The surface this binder covers is strongly basic: arginines and lysines line a helix and continue onto neighboring strands and a loop, with a few acidic residues and a small glycine patch among them. It belongs to an MHC class I-like antigen recognition-like domain-containing protein from Myotis, a genus of bats. Everything said here about binding comes from computed structures, and nothing has been measured.

Target sequence: AKSLDYKFTVTPNGQPWCEIQGQVNGNTFLHYTCGSQEVKLFSVLDVNATQAWNQQRDTLQDVVEELKKTLLDIKAEITAPRGTGPLSLQSSMMCEQESNGRTGASWEFGLDGQISVHFDPRNGNWAVLHGEGRVLKQTLASDKDMTNLLARTSVGDCRKWLKEVL

The starting binder is a 73-residue minibinder, and it serves as the first reference: GREELERRLRELEARRDELEREKEVLEDEARALKGPASPEEAERNRAKQRKILEQFVDVDLEIWELEQQIADL

Computed backbone of the complex, before any changes:
């Protein structure tokens, strides 16, 4: 069985303003920082990290840009006193291929490290894991480009990746 | 049966490859527009990319469904 995970952190006023980490079977093969556009590739057995990054870079960048839009929309809903500190958004994508060819995928989202929203890209269902996730879920789910990007990245690209590159 | 499902899967994968090529053309055009391009041209490109993205999702979900059926055989 093989799994591919991407972890995203977006902090619009931060340095870097976002980071992307890619892992295969829990082993990091990629770390990318937005702004500086520095990429670090790590050797992982049976993983062509350079090919992986080259094939997925544009889509992963689209995801973090859309997450940034989401976070800025949420921040605009919060009064000015809340905005004195940085607000960050974390997201993780997992997809897995079992030996029989069956694939699964899921997304999680959270603010300031507190995961509170789950998304199933195969059926389009959103779930709030606890009450702090209601605004985050509403903002994410209302963005159709976001929903489509999440599905393409996981159901489409990750599936292709697990079968053809890894 | 399995052969019929696998034939349909190959057809969908070929369609996905066509969408990938179309998306690459749109992305190349968008990069070229970052110069003195008009806002209207940029918006038309983004609208085309959104439509391609919708088509990707439709194809990817059908591929996923077929793979589940094949795995269950």
């Amino acid at each position: 069985a093989k799994s591919l995970d991407y972890k995203f952190t977006v902090t619009p006023n931060g340095q870097p303003w976002c980071e992307i980490q890619g892992q295969v079977n829990g082993n990091t093969f990629l770390h990318y920082t937005c702004g500086s556009q520095e990429v670090k590739l790590f050797s992982v057995l049976d993983v062509n990290a350079t090919q992986a990054w080259n094939q997925q870079r544009d889509t992963l960048q689209d995801v973090v840009e859309e997450l940034k839009k989401t976070l800025l929309d949420i921040k605009a809903e919060i009064t000015a006193p809340r905005g004195t500190g940085p607000l960050s958004l974390q997201s993780s994508m997992m997809c897995e291929q079992e030996s029989n060819g069956r694939t699964g995928a899921s997304w999680e989202f959270g603010l300031d490290g507190q995961i509170s929203v789950h998304f199933d890209p195969r059926n389009g269902n959103w779930a709030v894991l606890h009450g702090e996730g209601r605004v985050l879920k509403q903002t994410l789910a209302s963005d159709k480009d976001m929903t489509n990007l999440l599905a393409r990245t996981s159901v489409g690209d990750c599936r292709k990746w697990l079968k053809e590159v890894l | 049966g399995r052969e019929e499902l696998e034939r349909r899967l190959r057809e969908l994968e070929a369609r996905r490859d066509e969408l990938e090529r179309e998306k690459e053309v749109l992305e190349d055009e968008a990069r070229a527009l970052k110069g003195p391009a008009s806002p209207e041209e940029a918006e038309r490109n983004r609208a085309k990319q959104r439509k391609i993205l919708e088509q990707f999702v439709d194809v990817d979900l059908e591929i996923w469904e077929l793979e589940q059926q094949i795995a269950d055989l």

Two binder helices lie against the target. On the first, E13 forms a salt bridge with target R159 and R16 forms one with target D157. On the second, L53, F56 and V57 rest on the target helix around N148, A151 and R152, W64 covers R122 and V155, and D72 pairs with R102.

The first variant carries two mutations on the second helix, F56I and E67D. F56 lies against target R152, while E67 both packs along R159 and forms a salt bridge with it. For the F56I, E67D variant, the interface with the target is predicted to bind better, so both mutations enter the reference. I56 stays against R152, and D67 keeps the salt bridge but not the packing. The pose shifts: E20 now pairs with R159, E27 with R152 and R50 with D145, while E13 loses R159. The added charge pairs may explain the gain, but the two mutations can't be separated.

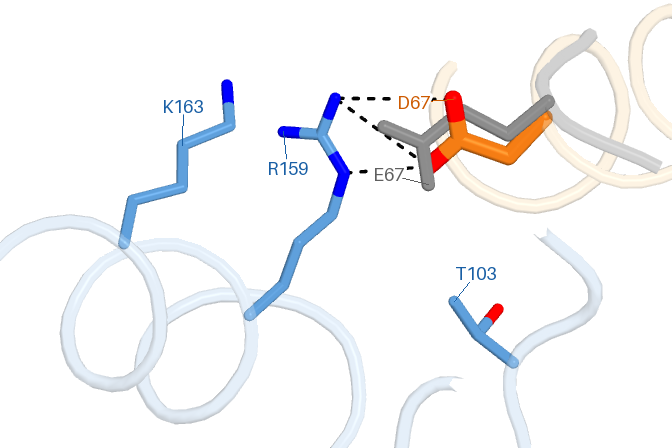
Close-up of E67D, old side chain gray and new one orange, with target residues T103, R159 and K163 in blue. Here and below, any dashes link polar atoms that lie close in one sampled model; the text goes by what most predictions agree on, which may be fewer bonds.

Next comes E27L, on the first helix, where E27 now forms a salt bridge with target R152. What is modeled in this case is a leucine in place of that acid, and it appears to impair predicted binding severely. The mutation is dropped. L27 only grazes R152. The likely reason is charge: leucine cannot pair with an arginine.

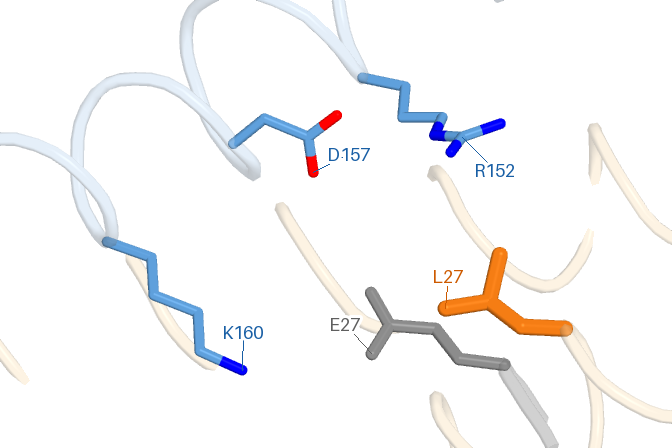
Close-up of E27L, with target residues R152, D157 and K160.

W64Y exchanges one aromatic residue for a smaller one on the second helix, where W64 packs against target R122 and V155. Against the target, the W64Y form is predicted to perform better than the reference, and Y64 is carried forward. The tyrosine keeps both contacts, although Q68 nearby loses its hydrogen bond to T103. Tyrosine evidently preserves an aromatic face here, but the contacts don't show why it should surpass tryptophan.

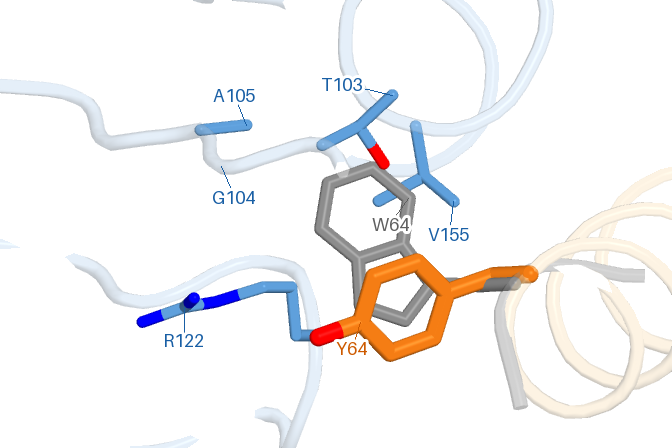
Close-up of W64Y, with target residues T103, G104, A105, R122 and V155.

E27L now returns in the Y64 background. E27 still pairs with target R152, though it also sits near D157, whose negative charge it should repel. The E27L variant is again predicted to bind the target much worse, and E27 stays. This time L27 has no lasting contact with the target, and the pose moves. Losing the charge pair with R152 remains the simplest explanation, and it apparently outweighs any relief from D157.

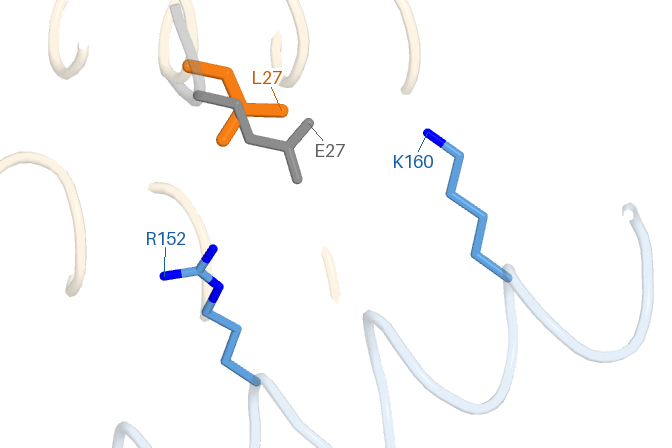
Close-up of E27L in the Y64 background, with target residues R152 and K160.

Two mutations come together in the next variant, E20Y on the first helix and A71Q near the end of the second. E20 forms salt bridges with target R159 and K163; A71 is a small residue tucked against N100 and R102. Put simply, the pair is predicted to make this binder stick to the target less tightly, and neither is kept. Y20 packs on K160 without a charge to offer it, and Q71 moves onto G101. R31 gains a salt bridge with D58, while I63 leaves R159. The lost acid at position 20 is a plausible cause, but A71Q may contribute.

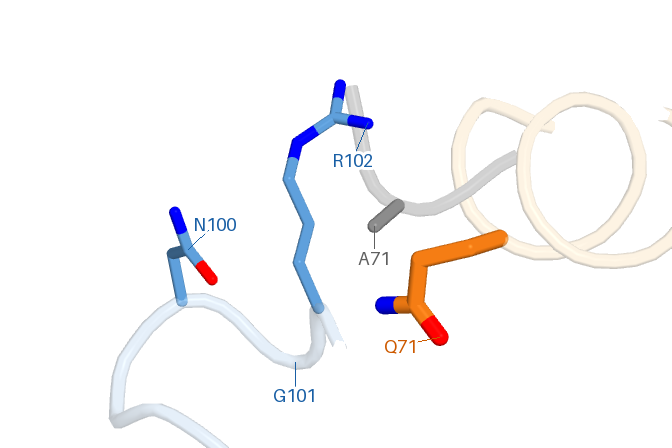
Close-up of A71Q, with target residues N100, G101 and R102.

A47S changes a residue near the start of the second helix, and A47 has no lasting contact with the target. For the A47S variant, the interface is predicted to bind no differently, and the reference keeps its alanine. S47 doesn't reach the target either, which fits the absence of an effect.

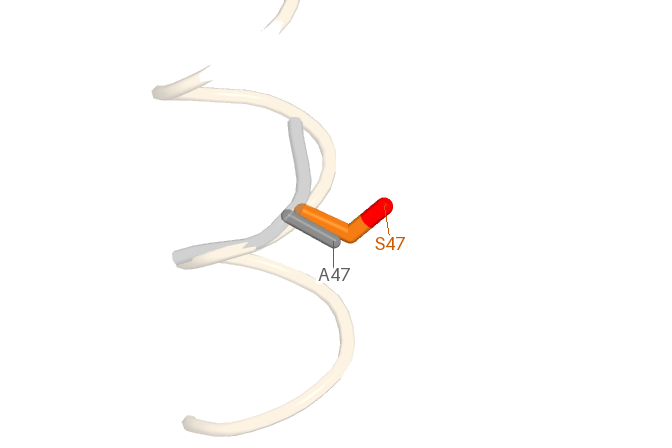
Close-up of A47S, where no target residue is close enough to be drawn.

K23F and D28R are both on the first helix. K23 forms a salt bridge with target D157, whereas D28 touches nothing on the target. What is modeled in this case is the loss of one lysine and the arrival of one arginine, and together they appear to enhance predicted binding. Both join the reference. F23 merely brushes R152 and R28 stays clear of the target, so the direct contacts don't account for the gain. Around them, E13 regains its salt bridge with R159, and R16 hydrogen-bonds to the backbone of R152 while moving away from R159 and K163. Less crowding of like charges may help, though E20 gives up R159 and the credit can't be divided.

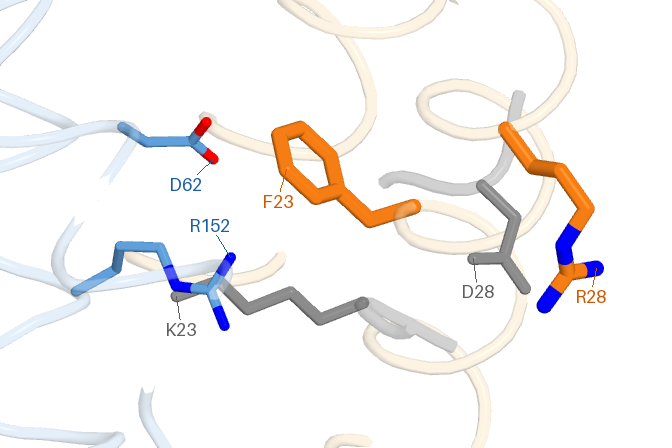
Close-up of K23F and D28R, the old binder laid onto the new pose, with target residues D62 and R152.

The next variant joins E13W on the first helix to L53Y on the second. E13 pairs with target R159, and L53 rests on N148 and R152. Against the target, this form is predicted to perform much worse than the reference, which stays unchanged. The model no longer settles on a trustworthy placement, so no new contacts can be read. Tryptophan cannot replace the acid's charge opposite R159, and tyrosine is bulkier than leucine; either could be at fault.

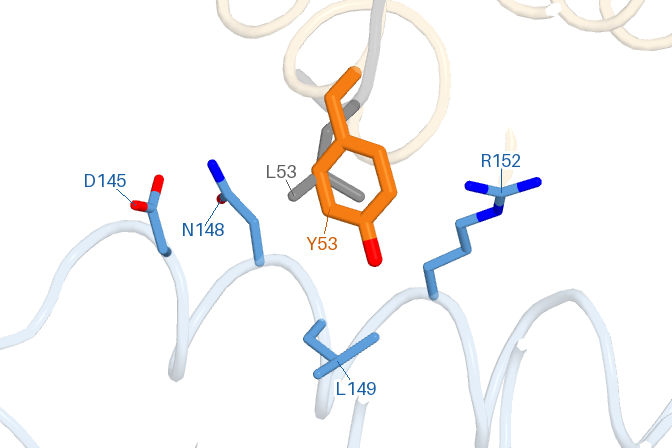
Close-up of L53Y, with target residues D145, N148, L149 and R152.

R16M and Y64D follow. R16 forms a salt bridge with target D157, hydrogen-bonds to the backbone of R152 and packs on G156, while Y64 covers R122. The R16M, Y64D variant is predicted to bind the target far less well, and both mutations are left out. M16 only skims V155 and G156. D64 gains salt bridges with R102, R122 and R159, but the pose shifts, and E13 and R50 lose theirs. New charge pairs evidently don't compensate for what is lost, perhaps because methionine cannot pair with D157.

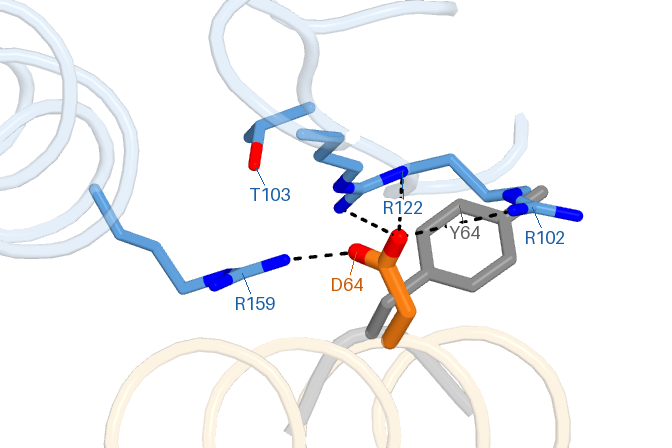
Close-up of Y64D, the old binder laid onto the new pose, with target residues R102, T103, R122 and R159.

L61D and A71I both alter the second helix. L61 packs on target R122, and A71 fits against N100 and R102. Put simply, this pair is predicted to make the binder stick to the target much less tightly, and the reference stands. No dependable pose emerges. An acid near R122 might look attractive on charge alone, so the earlier contacts don't explain the failure, nor do they show which mutation matters more.

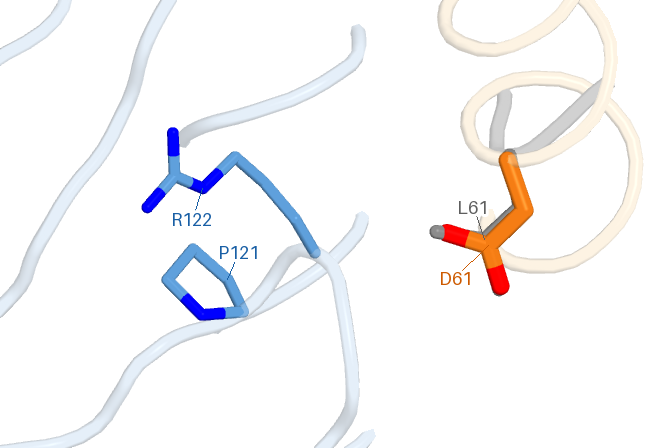
Close-up of L61D, the variant laid onto the earlier design's pose, with target residues P121 and R122.

D60Y stands alone. D60, in the middle of the second helix, packs on target G156. For the D60Y variant, the interface is predicted to bind far worse, and D60 remains. The model cannot place the binder with any assurance. Tyrosine is much larger than aspartate, so a likely reason is that it doesn't fit where the binder passes close to the glycine.

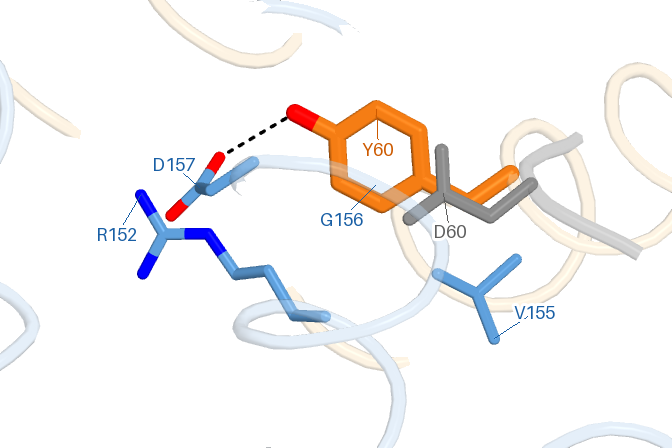
Close-up of D60Y, with target residues R152, V155, G156 and D157.

Position 16 changes again in R16N, paired with V57H. R16 still holds target D157 and the backbone of R152, and V57 packs on N148, A151 and R152. What is modeled in this case is a shorter, neutral residue on one helix and a more polar one on the other, and together they appear to impair predicted binding badly. Neither is adopted. N16 makes no lasting contact, H57 just reaches A151, and L53 comes away from N148. Y64 gains a hydrogen bond to R122. Asparagine's lack of positive charge opposite D157 is a probable factor, with V57H a possible second.

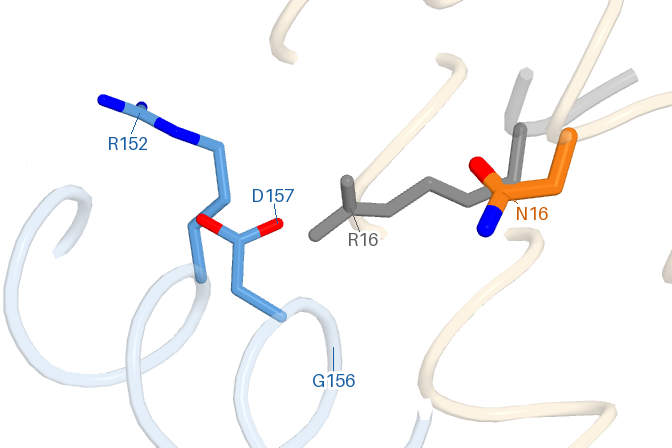
Close-up of R16N, with target residues R152, G156 and D157.

L9I is a subtle change early in the first helix, where L9 lightly touches target R159. Against the target, the L9I form is predicted to perform on a par with the reference, so leucine is retained. I9 makes the same light contact, and D67 loses a hydrogen bond to T103. Two greasy side chains of equal size at the fringe would be expected to behave alike.

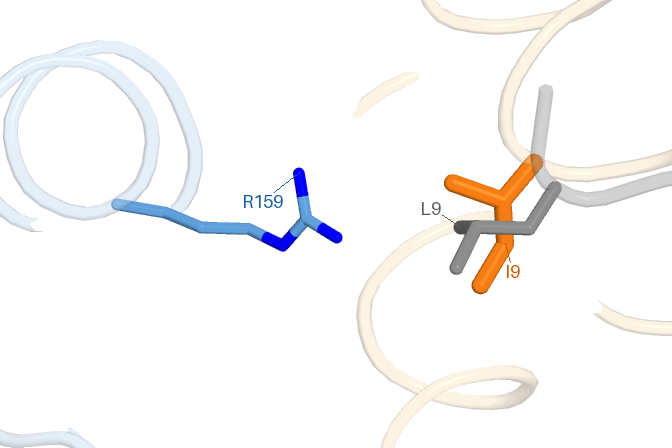
Close-up of L9I, with target residue R159.

I56D and Y64N change two neighbors on the second helix's contact face. I56 lightly touches target R152, and Y64 packs on R122. The I56D, Y64N variant is predicted to bind the target much worse, and the reference is kept. The binder has no reliable placement. Asparagine lacks the aromatic ring that covers R122, which may matter, but I56D could be equally responsible.

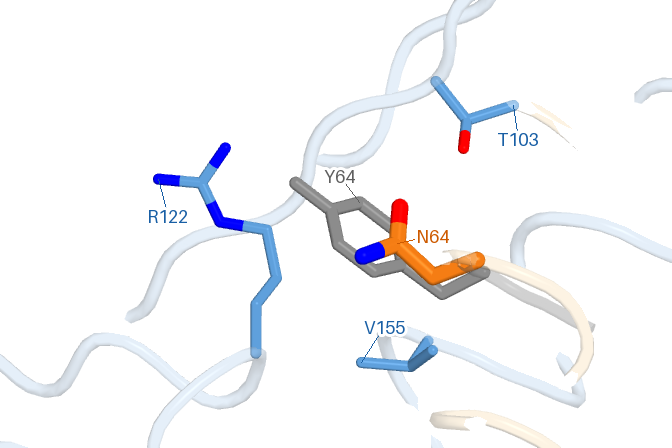
Close-up of Y64N, the variant laid onto the earlier design's pose, with target residues T103, R122 and V155.

A71D tests position 71 by itself, where A71 packs on target N100 and R102. Put simply, A71D is predicted to make this binder stick to the target less tightly, and alanine stays. D71 keeps N100 but not R102, and no salt bridge to that arginine appears. Q68 switches its hydrogen bond from T103 to R102, and D67 leaves T103. The larger, charged side chain probably disturbs a close fit.

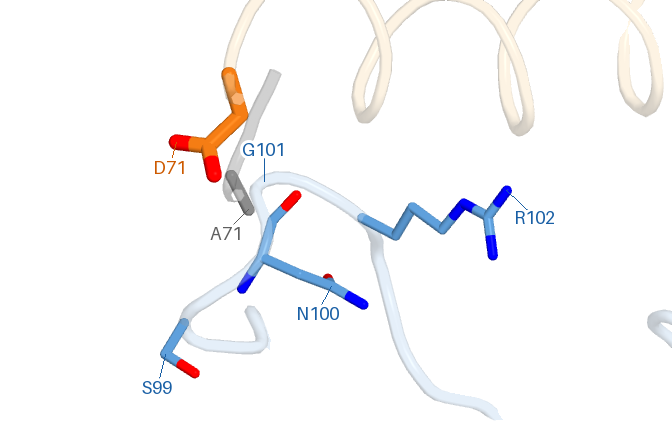
Close-up of A71D, with target residues S99, N100, G101 and R102.

E20T and D60N arrive together, one on each helix. E20 forms salt bridges with target R152 and K160, though it lies near D157 too, and D60 packs on G156. For the E20T, D60N variant, the interface is predicted to bind far worse, and neither mutation is taken up. No credible pose remains. Both mutations remove a negative charge facing a basic surface, a likely handicap, but their shares are unknown.

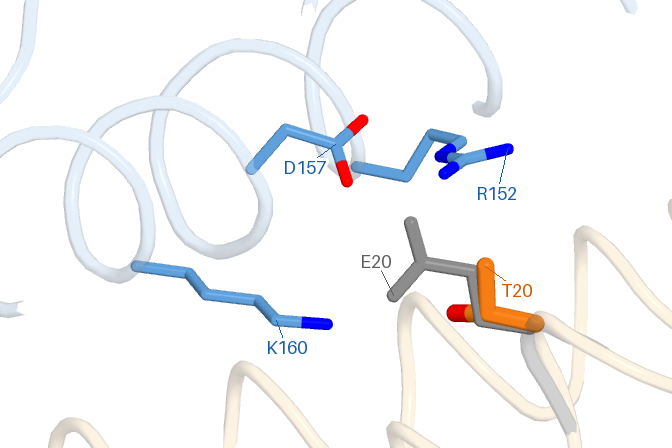
Close-up of E20T, the variant laid onto the earlier design's pose, with target residues R152, D157 and K160.

The best design overall is therefore the reference carrying F56I, E67D, W64Y, K23F and D28R, predicted to bind far better than the starting binder: GREELERRLRELEARRDELEREFEVLEREARALKGPASPEEAERNRAKQRKILEQIVDVDLEIYELDQQIADL

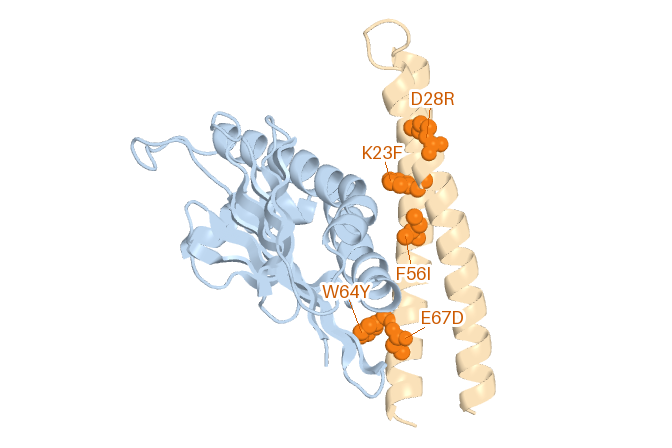
The whole final complex, target pale blue and binder pale orange, with the side chains that differ from the start shown as orange spheres.

This target wants acids placed against its arginines and lysines. In the final model, E13 and D67 pair with R159, E20 with R152 and K160, D17 with K160, and D72 with R102. Replacing E13 or E20 is predicted to hurt, though always alongside another mutation. E27L fails twice by itself, but E27 then pairs with R152; in the final model it sits near D62 instead, so its value there is untested.

Position 16 favors an arginine, which reaches D157 and the backbone of R152; both replacements do much worse, each with a partner. Position 60 favors a compact aspartate beside G156: tyrosine alone is strongly disfavored, while asparagine is tried only in a pair. Position 71 favors small alanine, since aspartate alone weakens predicted binding.

Position 64 favors an aromatic residue over R122, with tyrosine ahead of tryptophan; aspartate and asparagine fare badly, though never alone. Around it, L53, V57 and L61 supply greasy contacts, and the polar or bulkier replacements tried there all come in losing pairs. Isoleucine at 56 and phenylalanine at 23 belong to winning pairs, so their own worth is unsettled. Positions 9 and 47 tolerate the mild changes tried. Overall, the predictions favor keeping acids opposite basic residues, R16 opposite D157, and small side chains where the fit is close, and they warn against assuming that any new salt bridge will repay a disturbed pose.